The target is a DUF7793 domain-containing protein from Bacteroidota.

Target sequence: MARTKINEKWVDKNNILWIKVIEGVHIDLPSLIEDASVNLQLTKGKKVLALYDARAFFTITEEARDYVRSGILNKTRIATAVVTNKLGIRIIVNFMNRFKKPKTPLKMFGNEKEALYWLKNQ

Starting nanobody (VHH), numbered sequentially rather than by an antibody scheme: QVQLQESGGGLVQSGGSLRLSCAASRNISPNSGLGWYRQAPGNQRELVASILLDELPVYVDSVKGRFTISRDIAENTVYLQMNSLNPEDTAVYYCKGVELPRGKFETYWGKGTQVTVSS

The two are predicted to dock like this:
């Protein structure tokens, strides 16, 4: 298990990278870059399946949000599952996945079990 | 502990170019993140550019299109090509690295190199 300023992270027995947002953090671009470097070192530079647990409360700068939206982090992923408490966001992402294909699959879920099941079938 | 050594700073006219180099004292993982930060007098140290591996760069808006970050993994060196320099780019430029020895990430900084852009 490794911990950055913004996330706890580990690779499980199925080679899934888990990224758990730390409760109450403020995410800026420098912290995201450091976090991404730790991810690559944990996965030895290989593309991985990732489970992103975003259920914690956090704030994020506009610059950091733009970095995430750029898709640069997705180049390090086979597929990404995002776990969130917000049903509305899940609906929007699932709708977009049905009609648009990003370079790597990304899907939102309301719980870990569904996210893991989906990741294991990718 | 890794030591980072910056070089290539100096005095240059507005509109000119400089190339900064940052050499590591030992092999660093090709998966490490490396980047350039700068600090002008009276300001906090700020990100300029960073690169993951040798192919995934990011730049702050004020330098996009003018600066290029690159990395030579075999030489354990990261570069910052700075074109179309202006006086607002005047700062001490620092190299920063991130490594994950034994599951705990650590950051390390170079000592910095002065860049001065005259009008």
């Amino acid at each position: 298990m490794a911990r950055t300023k913004i996330n706890e992270k580990w690779v499980d027995k199925n080679n899934i990278l888990w990224i758990k947002v730390i409760e109450g953090v403020h995410i800026d671009l420098p912290s995201l870059i450091e976090d991404a470097s730790v991810n690559l070192q944990l996965t030895k530079g290989k593309k991985v399946l990732a489970l992103y647990d975003a259920r914690a409360f956090f704030t994020i700068t506009e610059e950091a949000r733009d970095y995430v939206r750029s898709g640069i982090l997705n180049k390090t992923r086979i597929a990404t599952a995002v776990v969130t408490n917000k049903l509305g966001i899940r609906i929007i992402v699932n709708f977009m996945n049905r009609f648009k294909k990003p370079k790597t699959p990304l899907k939102m879920f309301g719980n870990e079990k569904e996210a893991l099941y989906w990741l294991k079938n990718q | 502990q890794v030591q980072l050594q910056e070089s290539g700073g100096g005095l240059v006219q507005s509109g000119g170019s400089l190339r900064l180099s940052c050499a590591a004292s030992r092999n660093i993982s090709p998966n490490s993140g490396l980047g350039w930060y700068r600090q002008a007098p009276g300001n906090q140290r700020e990100l300029v550019a960073s690169i993951l591996l040798d192919e995934l760069p990011v730049y702050v808006d004020s330098v996009k299109g003018r600066f290029t970050i690159s990395r030579d993994i075999a030489e354990n060196t990261v570069y910052l090509q700075m074109n179309s320099l202006n006086p607002e780019d005047t700062a001490v430029y620092y190299c920063k690295g991130v490594e994950l020895p034994r599951g705990k990430f650590e950051t390390y900084w170079g000592k910095g190199t002065q860049v001065t852009v005259s009008s």

All structures and binding effects here, however plausible, are computed predictions rather than measurements.

## Step 1: G33N+L52I+V58W+G103Y

On this prediction, G33N+L52I+V58W+G103Y would make binding far weaker than in the starting design, which remains the incumbent. There, the backbone of binder Gly33 hydrogen-bonds to target Ser37, binder Leu52 lies against target Ser37 and Leu40, and binder Val58 meets target Ile33 and Tyr67. Binder Gly103 only grazes the target's N-terminus. The variant cannot be placed reliably. Added bulk at three sites may crowd the interface, but no single substitution can be blamed.

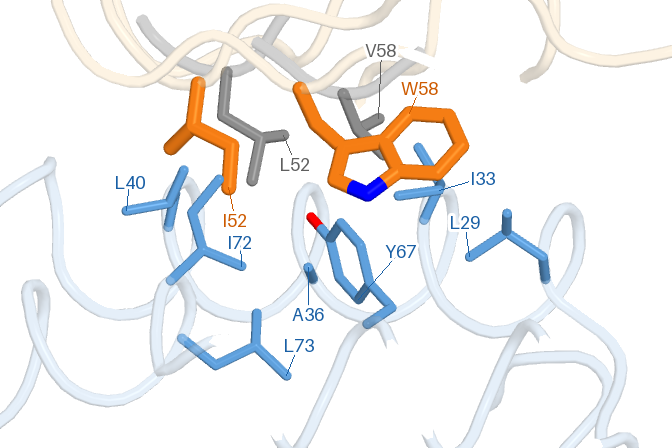
V58W and L52I, with old side chains gray, new ones orange, and target residues including Ile33, Leu40 and Tyr67 blue. Each close-up shows one of several predicted models, with close polar atoms joined by dashes; some don't hold up in repeat predictions, and the text doesn't count them.

## Step 2: L100R

Flag on L100R: a large predicted affinity loss, so the incumbent stays. Binder Leu100, in CDR3, nestles against target Val38, Gln41 and Leu42 and makes a backbone hydrogen bond to that glutamine. With arginine, no trustworthy bound arrangement emerges. A long, charged side chain is probably a poor match for this largely nonpolar patch.

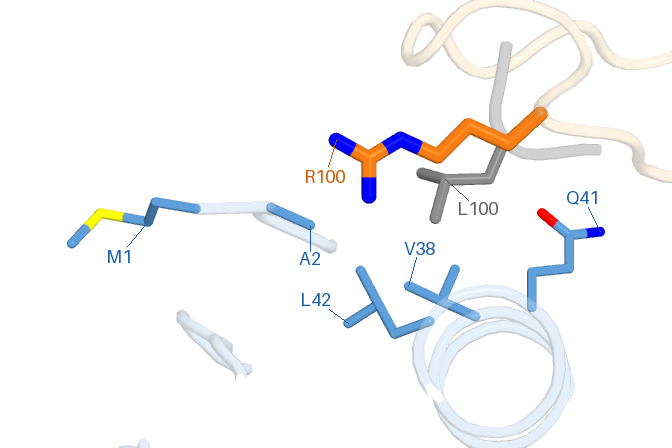
L100R beside target Val38, Gln41 and Leu42.

## Step 3: V58I+E99H+G103Y+F105N

The V58I+E99H+G103Y+F105N variant shows sharply reduced predicted binding and is dropped. Binder Glu99 and Gly103 are marginal contacts in the incumbent, whereas binder Val58 covers target Ile33 and Tyr67 and binder Phe105 rests on target Thr4 and Val38. The variant's placement is uncertain. Polar asparagine may cover target Val38 poorly, or the tyrosine shared with step 1 may disturb CDR3.

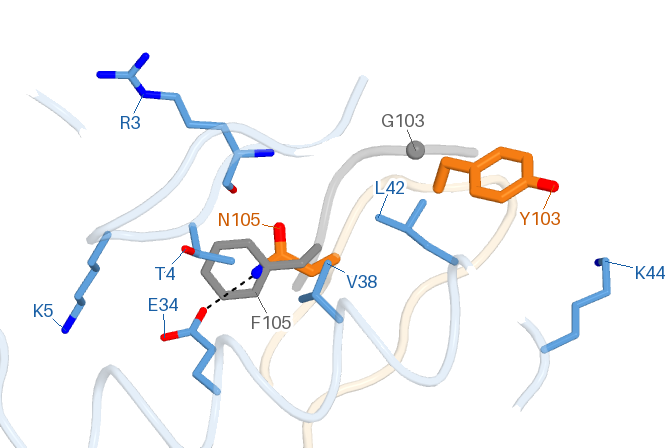
F105N and G103Y near target Thr4, Glu34, Val38 and Leu42.

## Step 4: L52K

As modelled, L52K would make binding much weaker, and it is not kept. Binder Leu52, in CDR2, sits against Ser37 and Leu40 on a target helix, and the lysine variant finds no convincing fit. The likely cost is burying a charge where a hydrocarbon side chain was.

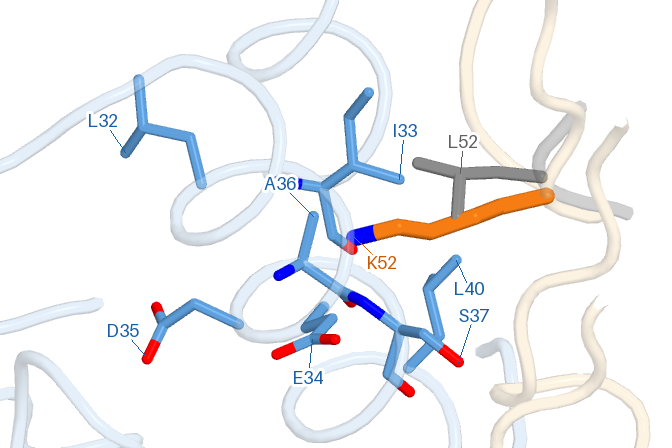
L52K laid onto the earlier design's pose, with target Ile33, Ala36, Ser37 and Leu40.

## Step 5: L53G

Flag on L53G: a predicted affinity gain, making this the new incumbent. Binder Leu53 in CDR2 leans on target Leu40, which glycine hardly reaches, and binder Phe105 also loses its contact with target Thr4. Lost contacts do not explain a gain. Glycine may let the loop settle more comfortably, but that is conjecture.

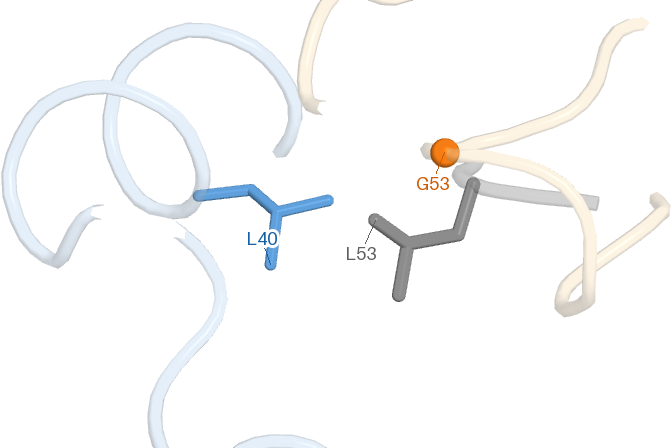
L53G next to target Leu40.

## Step 6: S29P

The S29P variant shows reduced binding in the prediction, so serine stays. Binder Ser29 in CDR1 only brushes target Gln41, and proline makes no lasting contact. So little is lost directly that a backbone effect seems more likely, since proline restricts the shapes a loop can take.

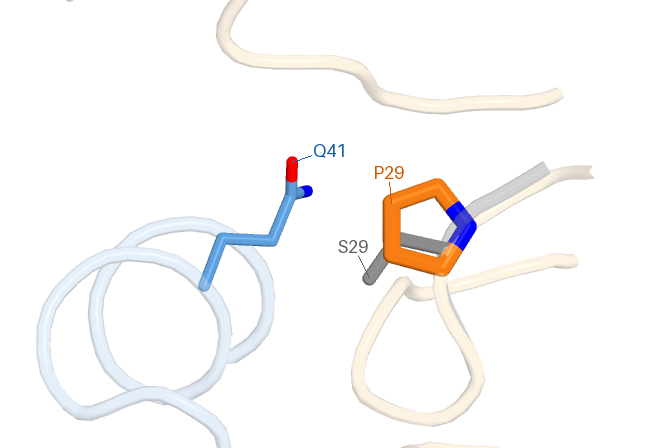
S29P near target Gln41.

## Step 7: L52N+G53S+L100V+G103N

On this prediction, L52N+G53S+L100V+G103N would weaken binding greatly, and the incumbent holds. Binder Leu52 currently contacts target Ala36 and Ser37, binder Leu100 still covers target Val38, Gln41 and Leu42, and both glycines are peripheral. The variant yields no dependable complex. Making one leucine polar and shortening the other plausibly erodes nonpolar contact, though the glycine substitutions could contribute.

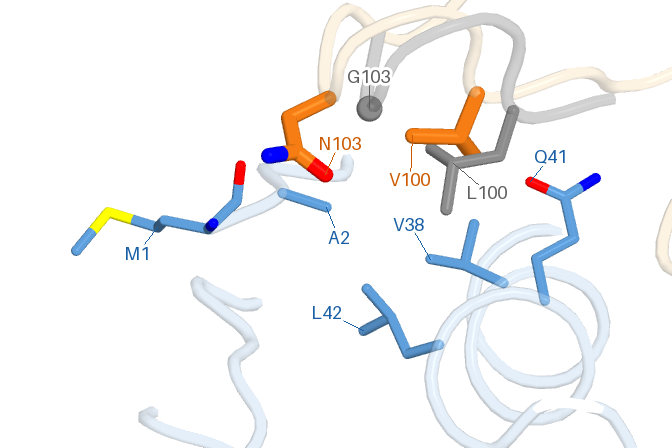
L100V and G103N with target Met1, Ala2, Val38, Gln41 and Leu42.

## Step 8: G33M

Flag on G33M: a large computed drop in affinity, so it is discarded. Binder Gly33 in CDR1 lightly touches target Ser37 and Gln41 in this incumbent, and the methionine variant has no well-defined position on the target. Having no side chain probably lets glycine bring the loop close to the helix.

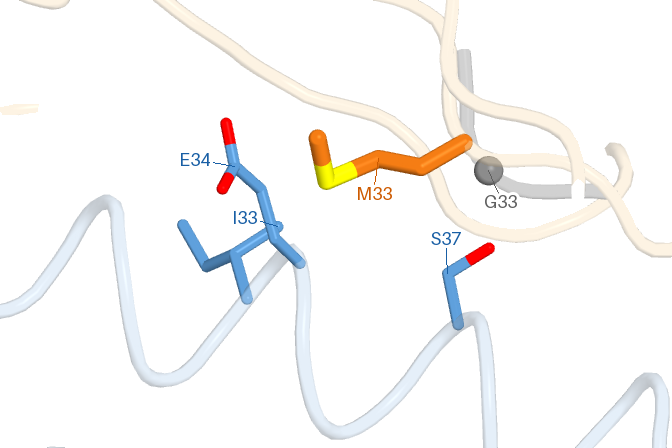
G33M beside target Ile33, Glu34 and Ser37.

## Step 9: N31F

The N31F variant shows essentially unchanged predicted binding, and the incumbent keeps asparagine. Binder Asn31 in CDR1 lies against target Leu40 and Gln41. Phenylalanine keeps those contacts and extends to target Lys44 and Gly45. There seems to be room for a ring at this end of the helix, but the wider footprint brings no evident benefit.

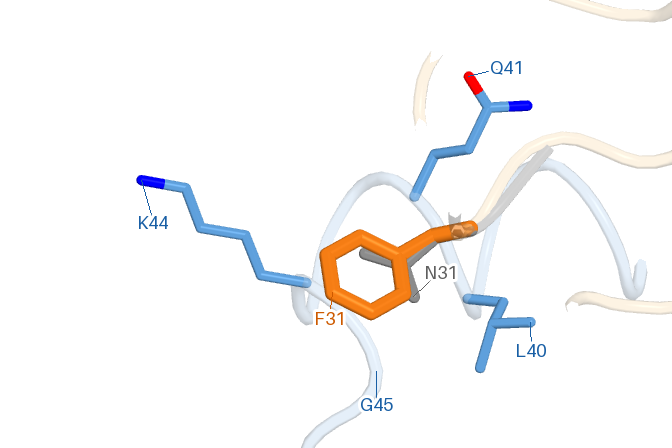
N31F with target Leu40, Gln41, Lys44 and Gly45.

## Step 10: N31D+L52Q+P57E+T107S

N31D+L52Q+P57E+T107S is expected to make binding far weaker and is set aside. In the incumbent, binder Asn31 and Leu52 lie along the target helix, while binder Pro57 and Thr107 just skim target Ile72 and Glu34, respectively. The new contacts cannot be read with confidence. A polar residue at binder position 52 echoes steps 4 and 7, although the added negative charges may matter too.

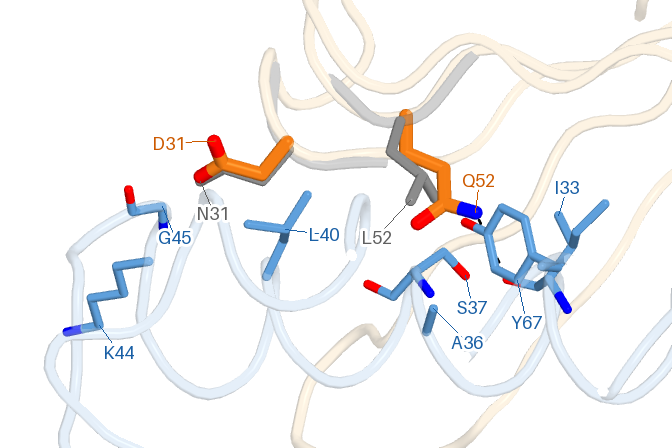
N31D and L52Q near target Ala36, Ser37, Leu40 and Lys44.

## Step 11: S29Q+N31L+L56P+T107G

Flag on S29Q+N31L+L56P+T107G: a steep predicted affinity loss, leaving the incumbent in place. Binder Leu56 in CDR2 rests against target Ile72 and Lys75, binder Asn31 meets target Leu40 and Gln41, and the other two sites make only glancing contact. No reliable binding mode appears. Proline could both remove the leucine's contacts and distort CDR2, but it is not tested alone.

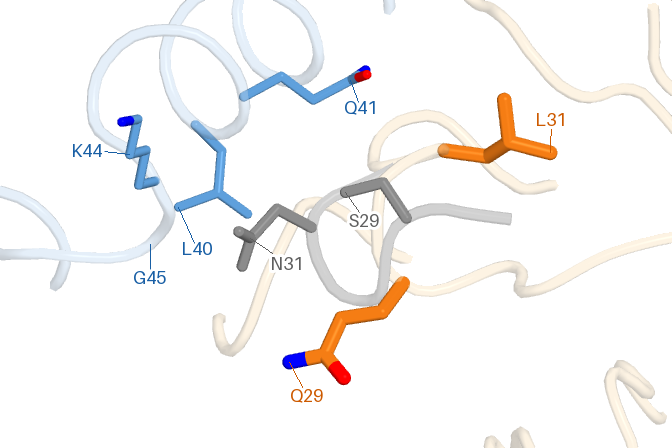
N31L and S29Q laid onto the earlier design's pose, with target Leu40, Gln41, Lys44 and Gly45.

## Step 12: G33M+L52T+V58Y+F105V

The G33M+L52T+V58Y+F105V variant shows greatly reduced modelled binding and is not carried forward. Binder Met33 presses on target Ile33 and Ser37, where glycine made little contact. Binder Thr52 meets target Leu40 instead of Ala36 and Ser37. Binder Tyr58 keeps target Tyr67 but trades Ile33 for Leu29, and binder Val105 keeps target Glu34 but loses Val38.

Elsewhere, binder Leu100 gains target Ala2, while binder Ser50, Leu56 and Val98 lose target Ile33, Ile72 and Ser37, respectively. Such scattered losses suggest that the larger side chains shift the whole binding face.

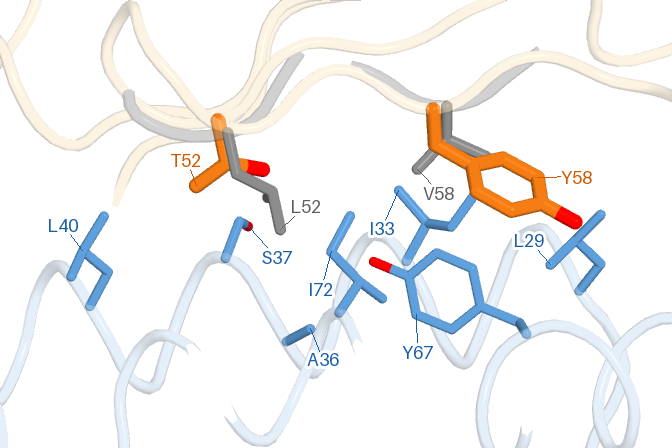
V58Y and L52T with target Leu29, Ile33, Leu40 and Tyr67.

## Step 13: V58N

On this prediction, V58N would make binding stronger, and it joins L53G in the incumbent. Binder Val58 in CDR2 contacts target Ile33 and Tyr67, while asparagine retains only the tyrosine. The contacts alone do not account for the gain. A small polar side chain might suit a partly exposed site, but no new hydrogen bond is seen from it.

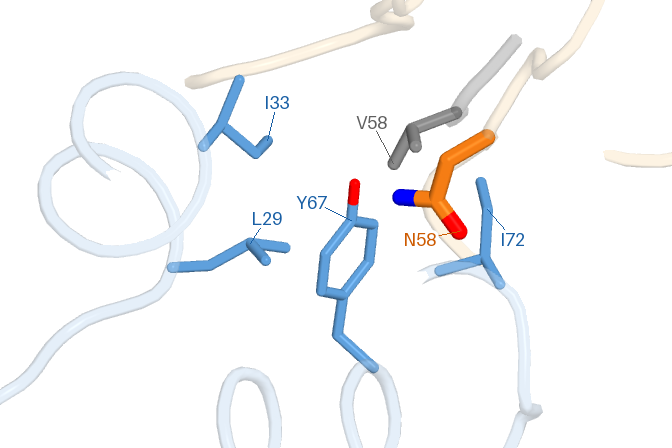
V58N among target Leu29, Ile33, Tyr67 and Ile72.

## Step 14: G33E

Flag on G33E: a large expected loss of affinity, so glycine stays. In this incumbent, the backbone of binder Gly33 hydrogen-bonds to target Ser37, whereas the variant cannot be positioned with any certainty. As with methionine, crowding is a likely cause, and repulsion from nearby target Glu34 could add to it.

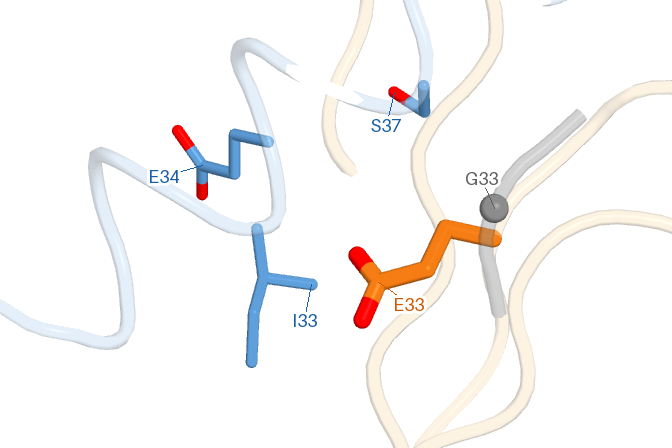
G33E near target Ile33, Glu34 and Ser37.

## Step 15: N31F+G33M+P57I+F105V

The N31F+G33M+P57I+F105V variant shows reduced computed binding, and the incumbent is retained. Binder Phe31 and Ile57 reach the same target residues as their predecessors. Binder Met33 replaces the backbone hydrogen bond with packing against target Ile33 and Ser37, and binder Val105 only skims target Glu34 and Val38, which phenylalanine covered.

Binder framework residues Tyr37 and Leu47 also lose target Pro30 and Ile33, respectively, and binder Leu52 loses target Leu40. Given step 8, methionine is the main suspect, perhaps acting as a wedge.

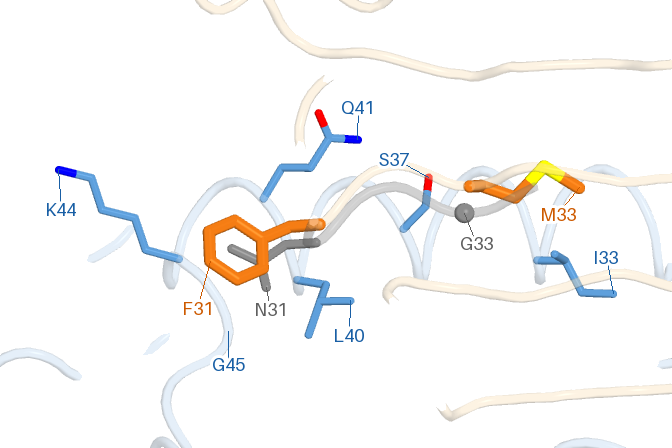
N31F and G33M with target Ile33, Ser37, Leu40 and Gln41.

## Step 16: L52I+P57I+R102G+F105V

As modelled, L52I+P57I+R102G+F105V would make binding stronger, and all four substitutions enter the incumbent. Binder Ile52 preserves leucine's contacts with target Ala36, Ser37 and Leu40. Binder Ile57 still only grazes target Ile72, binder position 102 has no persistent contact before or after, and binder Val105 holds target Val38 but gives up Glu34.

Binder Leu56 gains target Thr76, and binder Thr107 gains a hydrogen bond to target Glu34. Meanwhile, binder Asn31 loses target Lys44, binder Tyr37 loses target Pro30, and binder Gly33 loses its hydrogen bond. Small adjustments of CDR2 and CDR3 may be responsible, but no one substitution can take the credit.

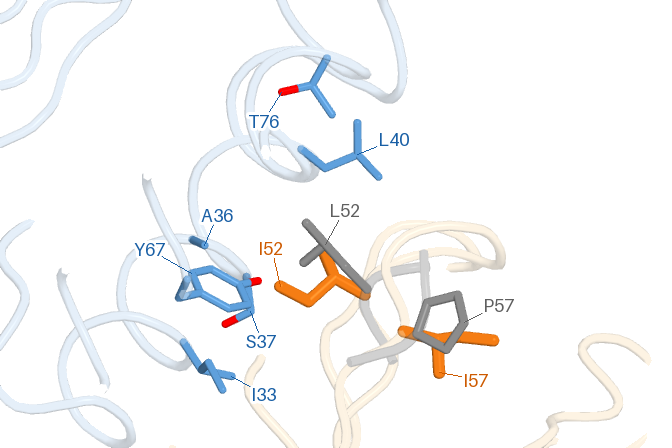
L52I and P57I with target Ala36, Ser37, Leu40 and Thr76.

## Step 17: S29N+S32L+N58S+E99D

Flag on S29N+S32L+N58S+E99D: a predicted affinity loss, so the incumbent stands. Binder positions 29, 32 and 99 remain faint contacts around target Gln41, and binder Ser58 meets target Tyr67 as asparagine did. Binder Gly33 even regains its hydrogen bond to target Ser37, and binder Ile52 adds target Ile33. The contacts leave this result unexplained.

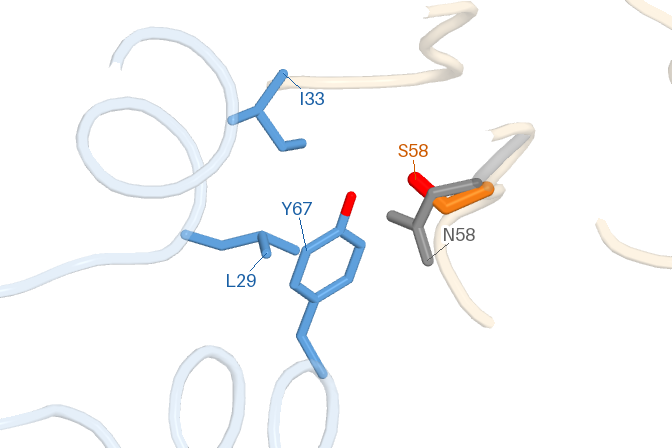
N58S near target Leu29, Ile33 and Tyr67.

## The final design and what the target wants

The best design overall comes from step 16. It carries L52I+L53G+P57I+V58N+R102G+F105V and is predicted to bind far better than the start, with a confidently modelled interface.

Final sequence: QVQLQESGGGLVQSGGSLRLSCAASRNISPNSGLGWYRQAPGNQRELVASIIGDELINYVDSVKGRFTISRDIAENTVYLQMNSLNPEDTAVYYCKGVELPGGKVETYWGKGTQVTVSS

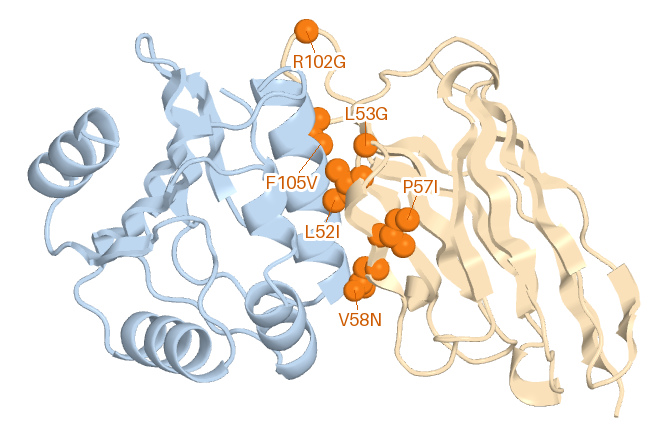
The whole final complex, with the target pale blue, the binder pale orange, and side chains that differ from the start as orange spheres.

The predictions favor medium-sized aliphatic side chains along the target's helices. On the binder, that means leucine or isoleucine at position 52 against target Ala36, Ser37 and Leu40, Leu100 against target Val38, Gln41 and Leu42, and Leu56 against target Ile72, Lys75 and Thr76. Binder Leu47, Ser50 and Val105 cover target Leu29, Ile33 and Val38, respectively. Polar contacts complete the modelled interface: target Glu34 takes a salt bridge from binder Lys96 and a hydrogen bond from binder Thr107, and target Gln41 takes backbone hydrogen bonds from binder Val98 and Leu100.

They also favor glycine at binder positions 33 and 53 and asparagine at 58, while position 31 tolerates an aromatic ring. They argue against replacing binder Gly33, putting charged or polar residues at 52, arginine at 100 or proline at 29. Large aromatics at binder position 58 and proline at 56 look unfavorable too, though they appear only in combinations. Extra contact is a poor guide by itself, since both single substitutions that improve predicted binding give some up.